# Antibody Fv designs against ribosomal protein bS20

The binder covers a mostly helical patch on small ribosomal subunit protein bS20 from Lactiplantibacillus plantarum, where a cluster of aspartates lies beside exposed leucine and tyrosine side chains. Every structure here is computed, and any effect on binding is a prediction rather than a measurement.

Target: MPIIKSAIERVKTNNKANVRNTAQMSAMRTAVKKFEAAKTAGADNVDDLYLAATSAVDKAASKGLIKRNKAARDKSRMAARYAK

Starting Fv: VH: QVQLKESGPDLVQPSQTLSLTCTVSGFSVTDFHIHWVRQPPGKGLEWVGTLRADGNTNYNSALKSRLSISRDTSKNQVFLKLSSLETEDTAMYYCTRSSPILKGYPRMKYWGQGTSVTVSS VL: DIQMTQTTSSLSASLGDRVTFSCRASQDIGKKLNWYQQKPDGTVKLLIFYAKIVKSGVPSRFSGSGSGTDYSLTIANLEQEDFATYFCQQSYSSLLTFGSGTKLEIK

Predicted structure:
């Protein structure tokens, strides 16, 4: 008899990881979006949102959710936008 | 427009209590950290203490036994009280604002003009 | 308490020069380090936060570097308005501390 119980545990583990990774990617994209909106609006809290966005990109890269080169490009784009 | 303005007596005597007020506009004192920073004549900046957005305080260890920082949220004011004054407490006193958004990274983006306090007999 | 050391009390430089300010922490502060400029009239403004992030609106000739215990501020192509006193400040601890400051004077 195949061991169906161990296959069920692998599916549960994979689904939990996928949900966490999707939430972390969504949180990163939200942080970047908030920064871009705050910069466009000239908002008083843009410094904090810039730090939050760059930190979220770095965190995603350290967890392997995005590649280092993408993280570097995203941070370079945000840095140019922030300085402008 | 974010503004902070310090006020209080410019001359006080040793052993008395210094009472300073930071009046802010353009934001609520419950939304940001307010810091007190002082600078003795010809010397560097010294952090005095922080009133955090949540109402909790952090005090410079050397001043803690004589120091109280509080606020009146309805008047949008923060208060510094420093008891048992000494001539070494003579300084320019600034209030400053930092954002609590990222928790734990205070950077004092907005500064008042400062108010001069002389402690002398 | 974390001590912040700026060993040089003053620097002399000319317009157009490049200068570097040093700041050392008594422990690793994880880049939670800010730089402030104080003009002679006493006004203070934030230049750099998180060791390397130049605050929006600050000229690009300002830059920060460092990690761990050793940090620096660099001003390239000095202008008249840059002659001021520069302070580092750690925000790693809830007990904040400043360095003693380095005054930049015109040569």
């Amino acid at each position: 008899m195949p061991i169906i119980k161990s296959a069920i545990e692998r599916v549960k583990t994979n689904n939990k990881a996928n949900v966490r990774n999707t939430a972390q990617m969504s949180a990163m994209r939200t942080a970047v979006k908030k920064f871009e909106a705050a910069k466009t609006a000239g908002a008083d809290n843009v410094d904090d949102l810039y730090l939050a966005a760059t930190s979220a990109v770095d965190k995603a890269a350290s967890k392997g959710l995005i590649k280092r080169n993408k993280a570097a490009r995203d941070k370079s784009r945000m840095a140019a936008r922030y300085a402008k | 427009q974010v503004q902070l303005k310090e006020s209080g007596p410019d001359l006080v005597q040793p052993s008395q209590t210094l009472s300073l007020t930071c009046t802010v506009s353009g934001f609520s004192v419950t939304d940001f950290h307010i810091h007190w920073v002082r600078q003795p004549p010809g010397k560097g900046l010294e952090w005095v203490g922080t009133l955090r957005a949540d109402g909790n305080t952090n005090y410079n260890s050397a001043l803690k036994s004589r120091l109280s920082i509080s606020r009146d949220t309805s008047k949008n004011q923060v208060f510094l009280k420093l008891s048992s004054l000494e001539t070494e407490d003579t300084a320019m006193y600034y209030c400053t604002r930092s954002s609590p958004i990222l928790k734990g990274y205070p950077r004092m983006k907005y500064w008042g003009q400062g108010t001069s306090v002389t402690v002398s007999s | 308490d974390i001590q912040m050391t700026q060993t040089t009390s003053s620097l002399s430089a000319s317009l157009g020069d490049r200068v570097t300010f040093s700041c050392r922490a008594s422990q690793d502060i994880g880049k939670k380090l800010n730089w402030y400029q104080q003009k002679p009239d006493g006004t203070v403004k934030l230049l750099i936060f998180y060791a390397k992030i130049v605050k929006s609106g600050v000229p690009s000739r300002f830059s920060g570097s460092g990690s761990g215990t050793d940090y620096s501020l660099t001003i390239a192509n000095l202008e008249q308005e840059d002659f001021a006193t520069y302070f580092c400040q750690q925000s790693y601890s809830s007990l904040l501390t400043f360095g003693s400051g380095t005054k930049l004077e015109i040569k």

Binder residues are marked HC (heavy chain) or LC (light chain), and unmarked residues belong to the target. Numbering runs sequentially along each chain and follows no antibody scheme.

In the starting model, CDR-H3 and the residues beside it face target Asp44, in a loop, and Asp47, Asp48, Leu51 and Ala52, in the adjoining helix. CDR-L2 and the framework residue LC Phe49 cover target Asp47, Tyr50, Leu51 and Tyr82. Each design is made from, and compared with, the parent sequence, meaning the best one found up to that point.

Design 1. The mutations are HC phenylalanine 32 to lysine, in CDR-H1, and LC valine 54 to phenylalanine, in CDR-L2. The old residues only graze the target, at Asp44 and Tyr82 respectively. The pair is predicted to weaken binding greatly and is dropped. No reliable pose emerges, and the loss of such faint contacts does not explain the result. Either mutation might disturb the shape of its own loop.

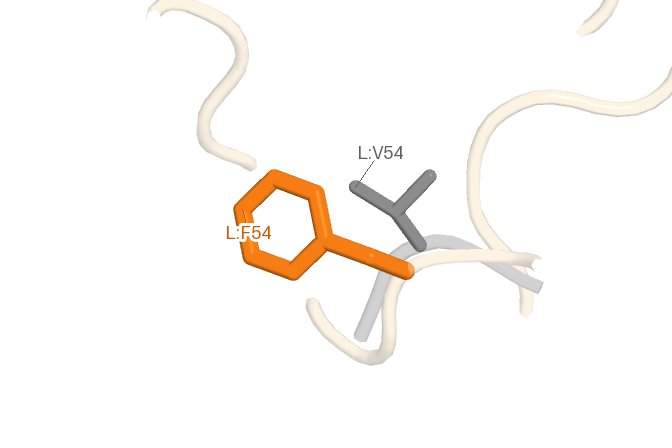
LC valine 54 to phenylalanine, with no target residue near enough to draw; close-ups show the old side chain in gray, the new one in orange and target residues in blue. Each close-up shows one of several predicted models, with close polar atoms joined by dashes; the text follows the consensus of the predictions, so the two can differ.

Design 2. LC phenylalanine 49 to tyrosine adds a hydroxyl to a framework ring that rests against target Asp47, Leu51 and Tyr82. Predicted binding is reduced, so the phenylalanine stays. The model cannot place this variant with confidence. A plausible reason is that the ring sits in a snug space, where a hydroxyl would need both extra room and a hydrogen-bond partner.

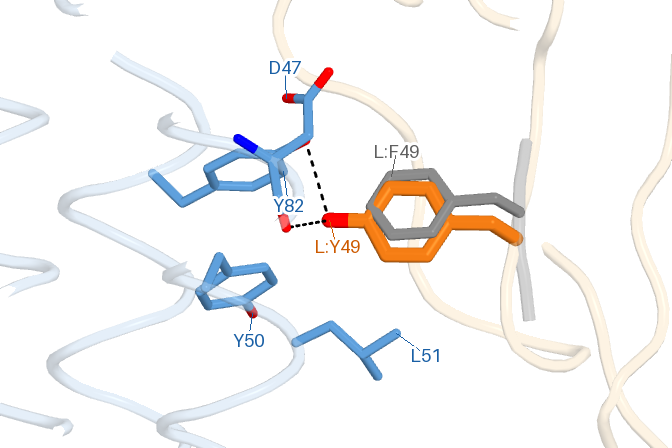
LC phenylalanine 49 to tyrosine, with target Asp47, Tyr50, Leu51 and Tyr82.

Design 3. HC phenylalanine 32 to tyrosine adds a hydroxyl to the ring that grazes target Asp44. Predicted binding is essentially unchanged, and the parent sequence is retained. The tyrosine also just brushes Asp44. Elsewhere, HC Leu102 loses its packing against Leu51 and Ala52, and LC Phe49 loses Leu51, at no apparent net cost. Position 32 probably has room for the hydroxyl because it lies at the rim of the interface.

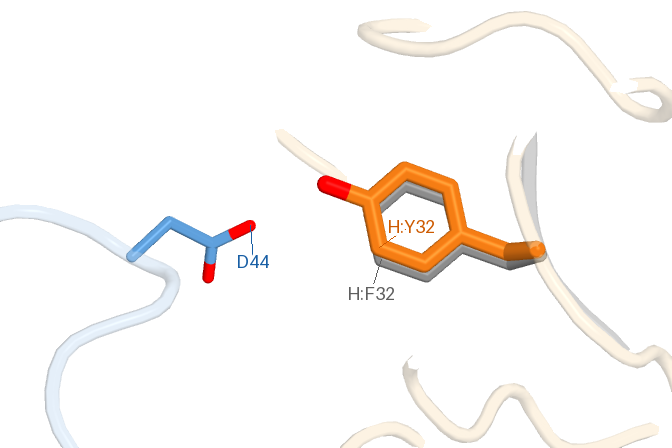
HC phenylalanine 32 to tyrosine, with target Asp44.

Design 4. HC isoleucine 101 to methionine alters a CDR-H3 residue that lies against target Asp48. The modelled interaction gets stronger, and this design becomes the parent sequence. Methionine keeps the Asp48 contact and also reaches Leu49. Its longer, unbranched and flexible side chain probably buries nonpolar surface that isoleucine cannot reach.

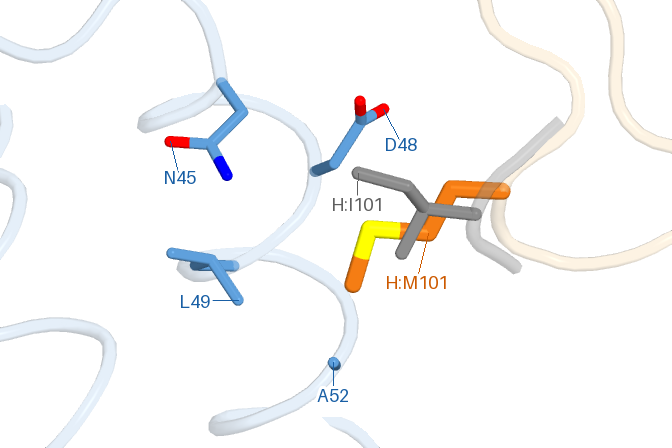
HC isoleucine 101 to methionine, with target Asn45, Asp48, Leu49 and Ala52.

Design 5. HC tyrosine 105 to lysine is combined with LC phenylalanine 49 to tyrosine. In the parent sequence, HC Tyr105 of CDR-H3 packs against target Leu51, while LC Phe49 contacts Asp47 and Tyr82. The calculation strongly disfavors the combination, and neither mutation is kept. There is no dependable pose to inspect. The LC mutation is already unfavorable alone in design 2, and a charged lysine is probably a poor substitute for a ring beside a leucine, but its share cannot be separated.

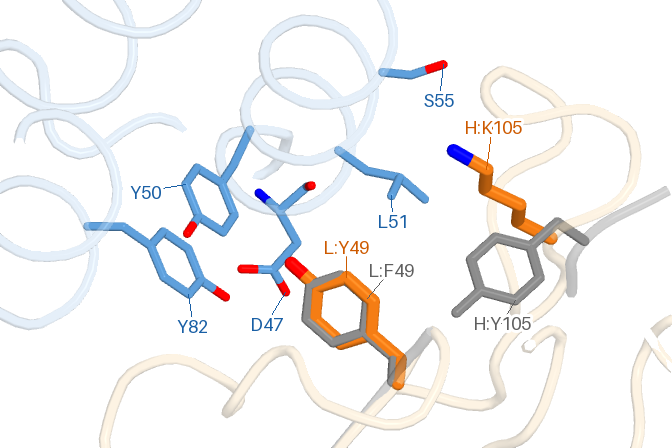
LC phenylalanine 49 to tyrosine and HC tyrosine 105 to lysine, overlaid on the parent pose, with target Asp47, Tyr50, Leu51, Ser55 and Tyr82.

Design 6. This design carries HC leucine 102 to valine, LC isoleucine 53 to glutamine and LC serine 56 to leucine. HC Leu102 covers target Leu51 and Ala52, and LC Ile53 lies against Tyr50. LC Ser56 packs against Tyr82 and forms two hydrogen bonds with it, one through its own backbone and one to the target's backbone. Predicted affinity decreases sharply, and the parent sequence stands. The placement of the variant is uncertain. Valine is shorter, glutamine is polar and leucine has no hydroxyl, so each could spoil a different contact.

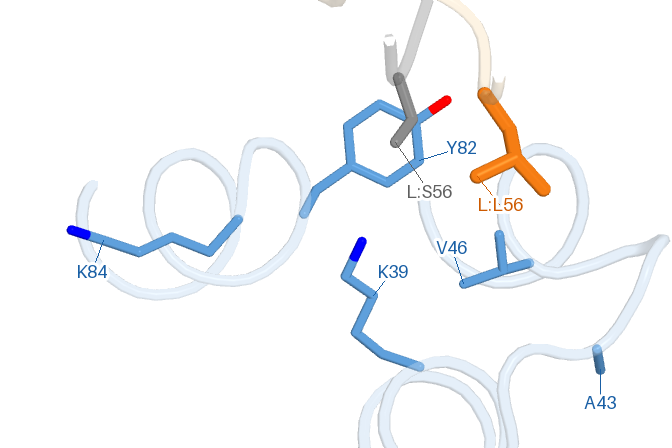
LC serine 56 to leucine, with target Lys39, Ala43, Val46, Tyr82 and Lys84.

Design 7. The mutations are HC tyrosine 105 to leucine, LC phenylalanine 49 to tyrosine and LC valine 54 to threonine. The old residues respectively pack against target Leu51, pack against Asp47 and Tyr82, and graze Tyr82. The modelled interaction gets much weaker, and all three are discarded. Again no pose can be trusted. Because LC Tyr49 is present, the result says little about whether the other two mutations would be tolerated alone.

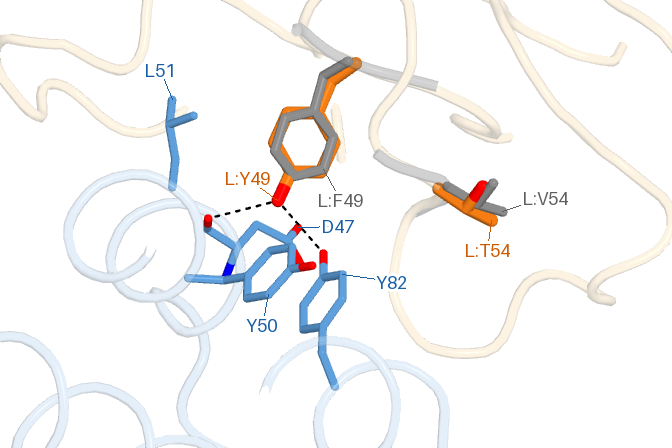
LC phenylalanine 49 to tyrosine and LC valine 54 to threonine, with target Asp47, Tyr50, Leu51 and Tyr82.

Design 8. HC leucine 102 to glutamine comes with HC tyrosine 110 to arginine and LC lysine 55 to glycine. HC Leu102 covers target Leu51 and Ala52, HC Tyr110 hydrogen-bonds to Asp44, and LC Lys55 lightly touches Asp47 and Tyr82. Predicted binding is greatly reduced, so the set is not carried forward. The model settles on no credible arrangement. A polar amide over a nonpolar patch, the loss of an aromatic ring and a more flexible CDR-L2 are all possible causes.

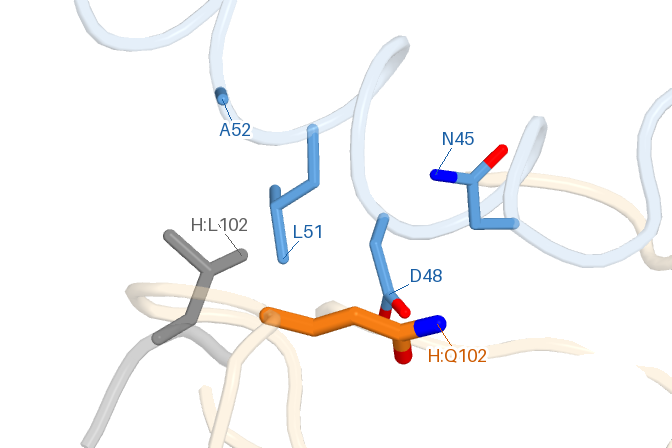
HC leucine 102 to glutamine, overlaid on the parent pose, with target Asn45, Asp48, Leu51 and Ala52.

Design 9. Two CDR-H3 residues change, HC proline 100 to threonine and HC arginine 107 to leucine. The proline has no persistent target contact, whereas the arginine forms a salt bridge with Asp48. The calculation is about indifferent to the pair, and the parent sequence stays. The threonine makes no lasting contact either, and the leucine only skims Asp47 and Asp48. Unless the threonine compensates, the salt bridge seems to contribute little. That would be reasonable for a surface ion pair, whose partners must give up water to meet.

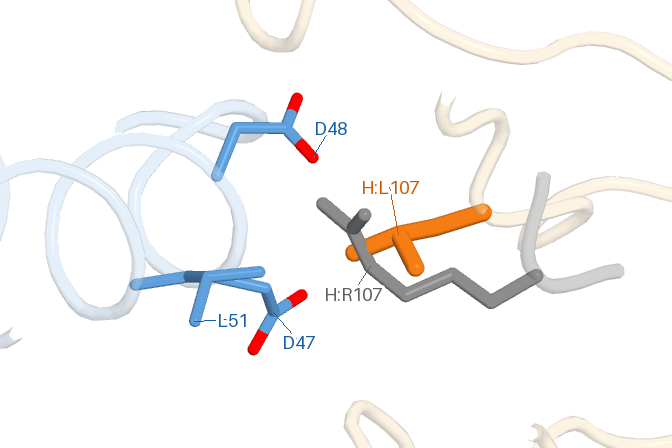
HC arginine 107 to leucine, with target Asp47, Asp48 and Leu51.

Design 10. The mutations are HC arginine 97 to tyrosine, HC leucine 102 to histidine and LC serine 56 to threonine. HC Arg97 forms a salt bridge with target Asp44, HC Leu102 covers Leu51 and Ala52, and LC Ser56 packs against and hydrogen-bonds to Tyr82. Together they are predicted to weaken binding, and none is kept. The new tyrosine hardly reaches Asp44, and the histidine has no stable contact. The threonine preserves the Tyr82 interactions and adds a hydrogen bond to Lys39. The two HC losses are therefore the likelier cause, though neither is tested alone.

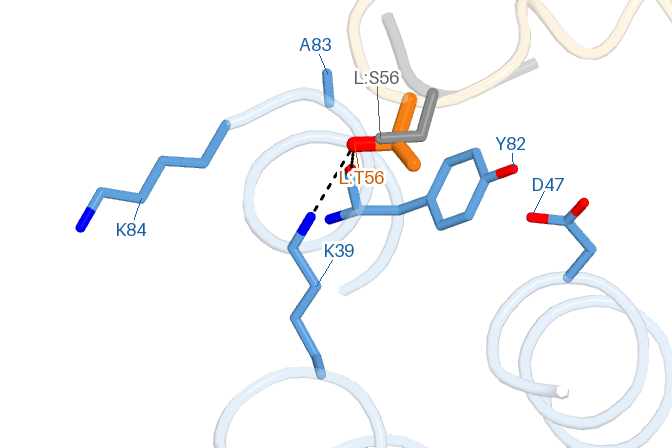
LC serine 56 to threonine, with target Lys39, Asp47, Tyr82, Ala83 and Lys84.

Design 11. CDR-H3 receives HC serine 99 to asparagine, HC proline 106 to phenylalanine and HC arginine 107 to leucine. The serine hydrogen-bonds to target Asp48, the arginine forms a salt bridge with it, and the proline has no lasting target contact. Predicted affinity increases, and all three enter the parent sequence. The asparagine packs against Asp48, the leucine just brushes it, and the phenylalanine makes no regular contact. HC Lys109 trades a salt bridge with Asp44 for one with Asp48, and the backbone of LC Ser56 gains a hydrogen bond to Asp47. The loop may be settling into a better fit. The near-neutral design 9 also contains HC Leu107, which hints at a role for the other two mutations without singling out either.

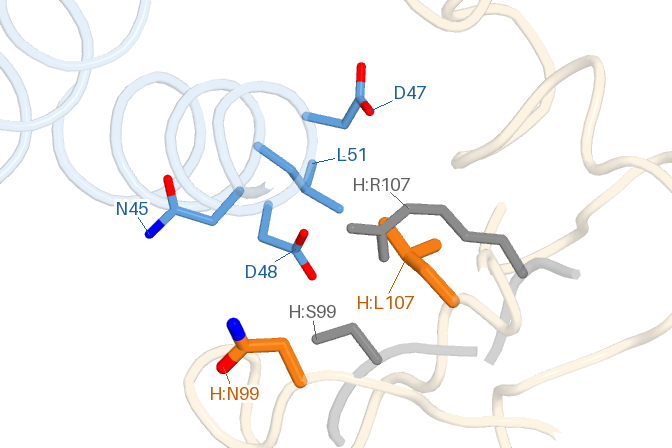
HC serine 99 to asparagine and HC arginine 107 to leucine, with target Asn45, Asp47, Asp48 and Leu51.

Design 12. HC lysine 109 to glutamate reverses a charge in CDR-H3. The lysine packs against target Asp47, forms salt bridges with Asp47 and Asp48, and hydrogen-bonds to the backbone of Asp44. The mutation is heavily disfavored by the calculation and is dropped. No convincing pose is found. The likely reason is repulsion, since the new carboxylate would face three aspartates.

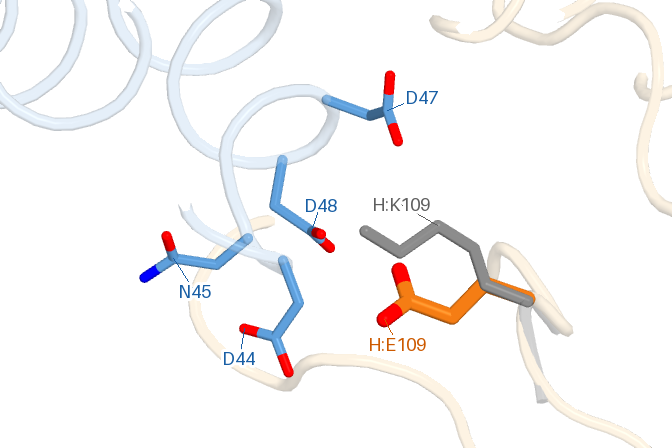
HC lysine 109 to glutamate, overlaid on the parent pose, with target Asp44, Asn45, Asp47 and Asp48.

Design 13. HC leucine 107 to asparagine is joined by HC tyrosine 110 to leucine and LC valine 54 to alanine. HC Leu107 and LC Val54 graze target Asp48 and Tyr82 respectively, and HC Tyr110 hydrogen-bonds to Asp44. Predicted affinity decreases by a wide margin, leaving the parent sequence in place. The asparagine hydrogen-bonds to Asp48, the alanine's backbone bonds to Tyr82, and LC Ile53 gains packing against Leu51, but HC Leu110 loses touch with the target. Removing the tyrosine may outweigh these gains, although the other mutations could carry costs of their own.

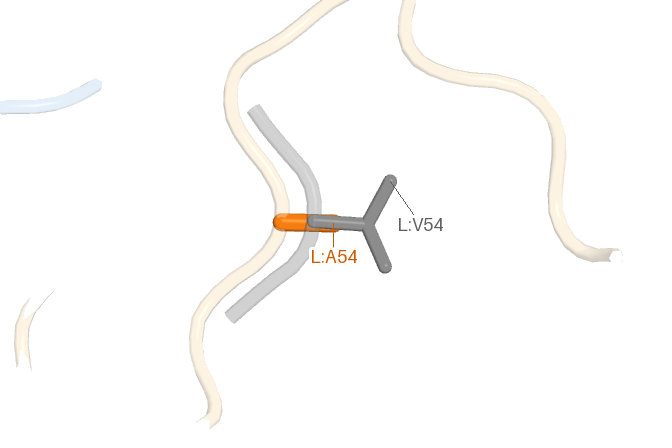
LC valine 54 to alanine, with no target residue near enough to draw.

Design 14. The mutations are HC leucine 107 to glutamine and LC serine 56 to asparagine. The leucine brushes target Asp48. The serine packs against Tyr82 and uses its backbone to hydrogen-bond to Asp47 and Tyr82. The modelled interaction gets far weaker, and both mutations are set aside. HC Gln107 and HC Asn99 now hydrogen-bond to Asp48, and LC Ile53 gains Leu51, while HC Leu102 loses a contact with Asp48. LC Asn56 keeps the backbone bond to Tyr82, loses the one to Asp47, and packs against Val46 instead of Tyr82. A poorer fit at LC 56 may be responsible. As in design 13, an amide at HC 107 adds a hydrogen bond without rescuing the design, and it may itself be costly to bury.

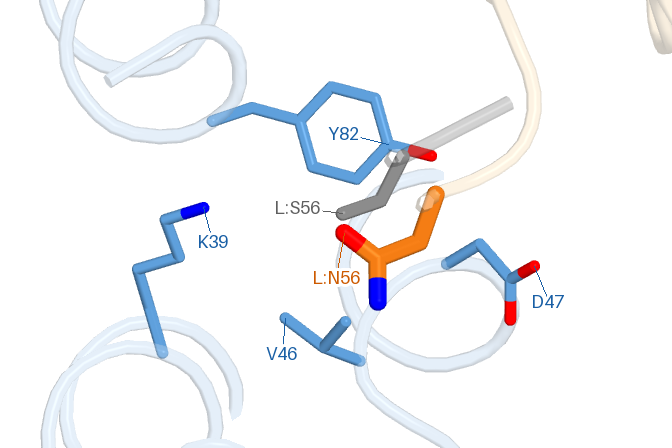
LC serine 56 to asparagine, with target Lys39, Val46, Asp47 and Tyr82.

Design 15. HC phenylalanine 32 to tyrosine is paired with HC lysine 109 to glycine. In this parent sequence the phenylalanine has no consistent target contact. The lysine packs against Asp47, forms salt bridges with Asp47 and Asp48, and bonds to the backbone of Asp44. Predicted binding is improved, and both mutations are carried forward. The tyrosine lightly touches Asp44 and Asn45, and the glycine makes no steady contact. HC Val2 now packs against Asp44 and HC Leu107 against Asp47. HC Tyr110 shifts its hydrogen bond to the backbone of Asp44, and LC Ser56 loses its bond to Asp47. Removing the long side chain may let neighboring residues close in. The neutral result for HC Tyr32 in design 3 points toward the glycine, but that test uses a different parent. Design 12 thus seems to reflect the added negative charge more than the lost salt bridges.

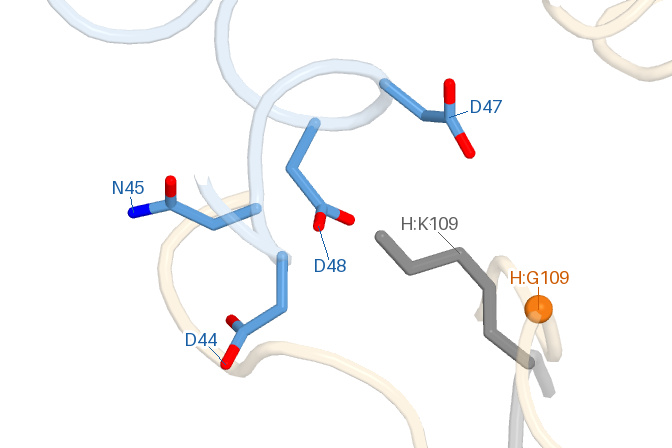
HC lysine 109 to glycine, with target Asp44, Asn45, Asp47 and Asp48.

Design 15 is the best overall, with predicted binding far stronger than that of the starting Fv and a modelled interface of moderate confidence. It keeps the original light chain and carries HC Tyr32, Asn99, Met101, Phe106, Leu107 and Gly109.

Final Fv: VH: QVQLKESGPDLVQPSQTLSLTCTVSGFSVTDYHIHWVRQPPGKGLEWVGTLRADGNTNYNSALKSRLSISRDTSKNQVFLKLSSLETEDTAMYYCTRSNPMLKGYFLMGYWGQGTSVTVSS VL: DIQMTQTTSSLSASLGDRVTFSCRASQDIGKKLNWYQQKPDGTVKLLIFYAKIVKSGVPSRFSGSGSGTDYSLTIANLEQEDFATYFCQQSYSSLLTFGSGTKLEIK

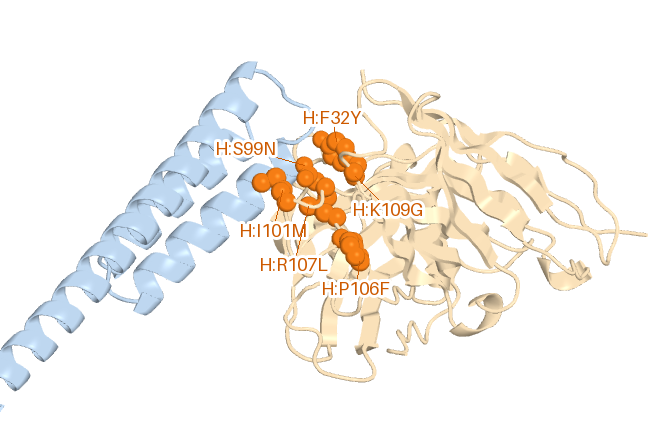
The final complex, with the target in pale blue, the binder in pale orange and the side chains that differ from the start as orange spheres.

The predictions favor a binder that covers the target's exposed leucines and tyrosines with nonpolar side chains. HC Met101 reaches Leu49 and is the one gain shown by a single mutation. HC Leu102, HC Tyr105, LC Phe49 and LC Tyr50 surround target Leu51, and LC Ile53 covers target Tyr50. At target Tyr82, the models favor LC Phe49 together with a small hydroxyl-bearing residue at LC 56, where serine also hydrogen-bonds to Lys39 in the final design.

At the aspartates, the predictions favor close packing with only some charge pairing. HC Arg97 pairs with Asp44, backed by HC Tyr110 and HC Val2, and LC Lys55 pairs with Asp47. Asp48 is covered by the uncharged HC Asn99, Met101 and Leu102, and neither HC 107 nor HC 109 needs a positive charge.

The clearest things to avoid, by these calculations, are an acidic residue at HC 109 and a tyrosine at LC 49. Designs that replace HC Arg97, Leu102, Tyr105 or Tyr110, alter LC 53 to 56, or put an amide at HC 107 are also disfavored, although each of those mutations is tested only in combination.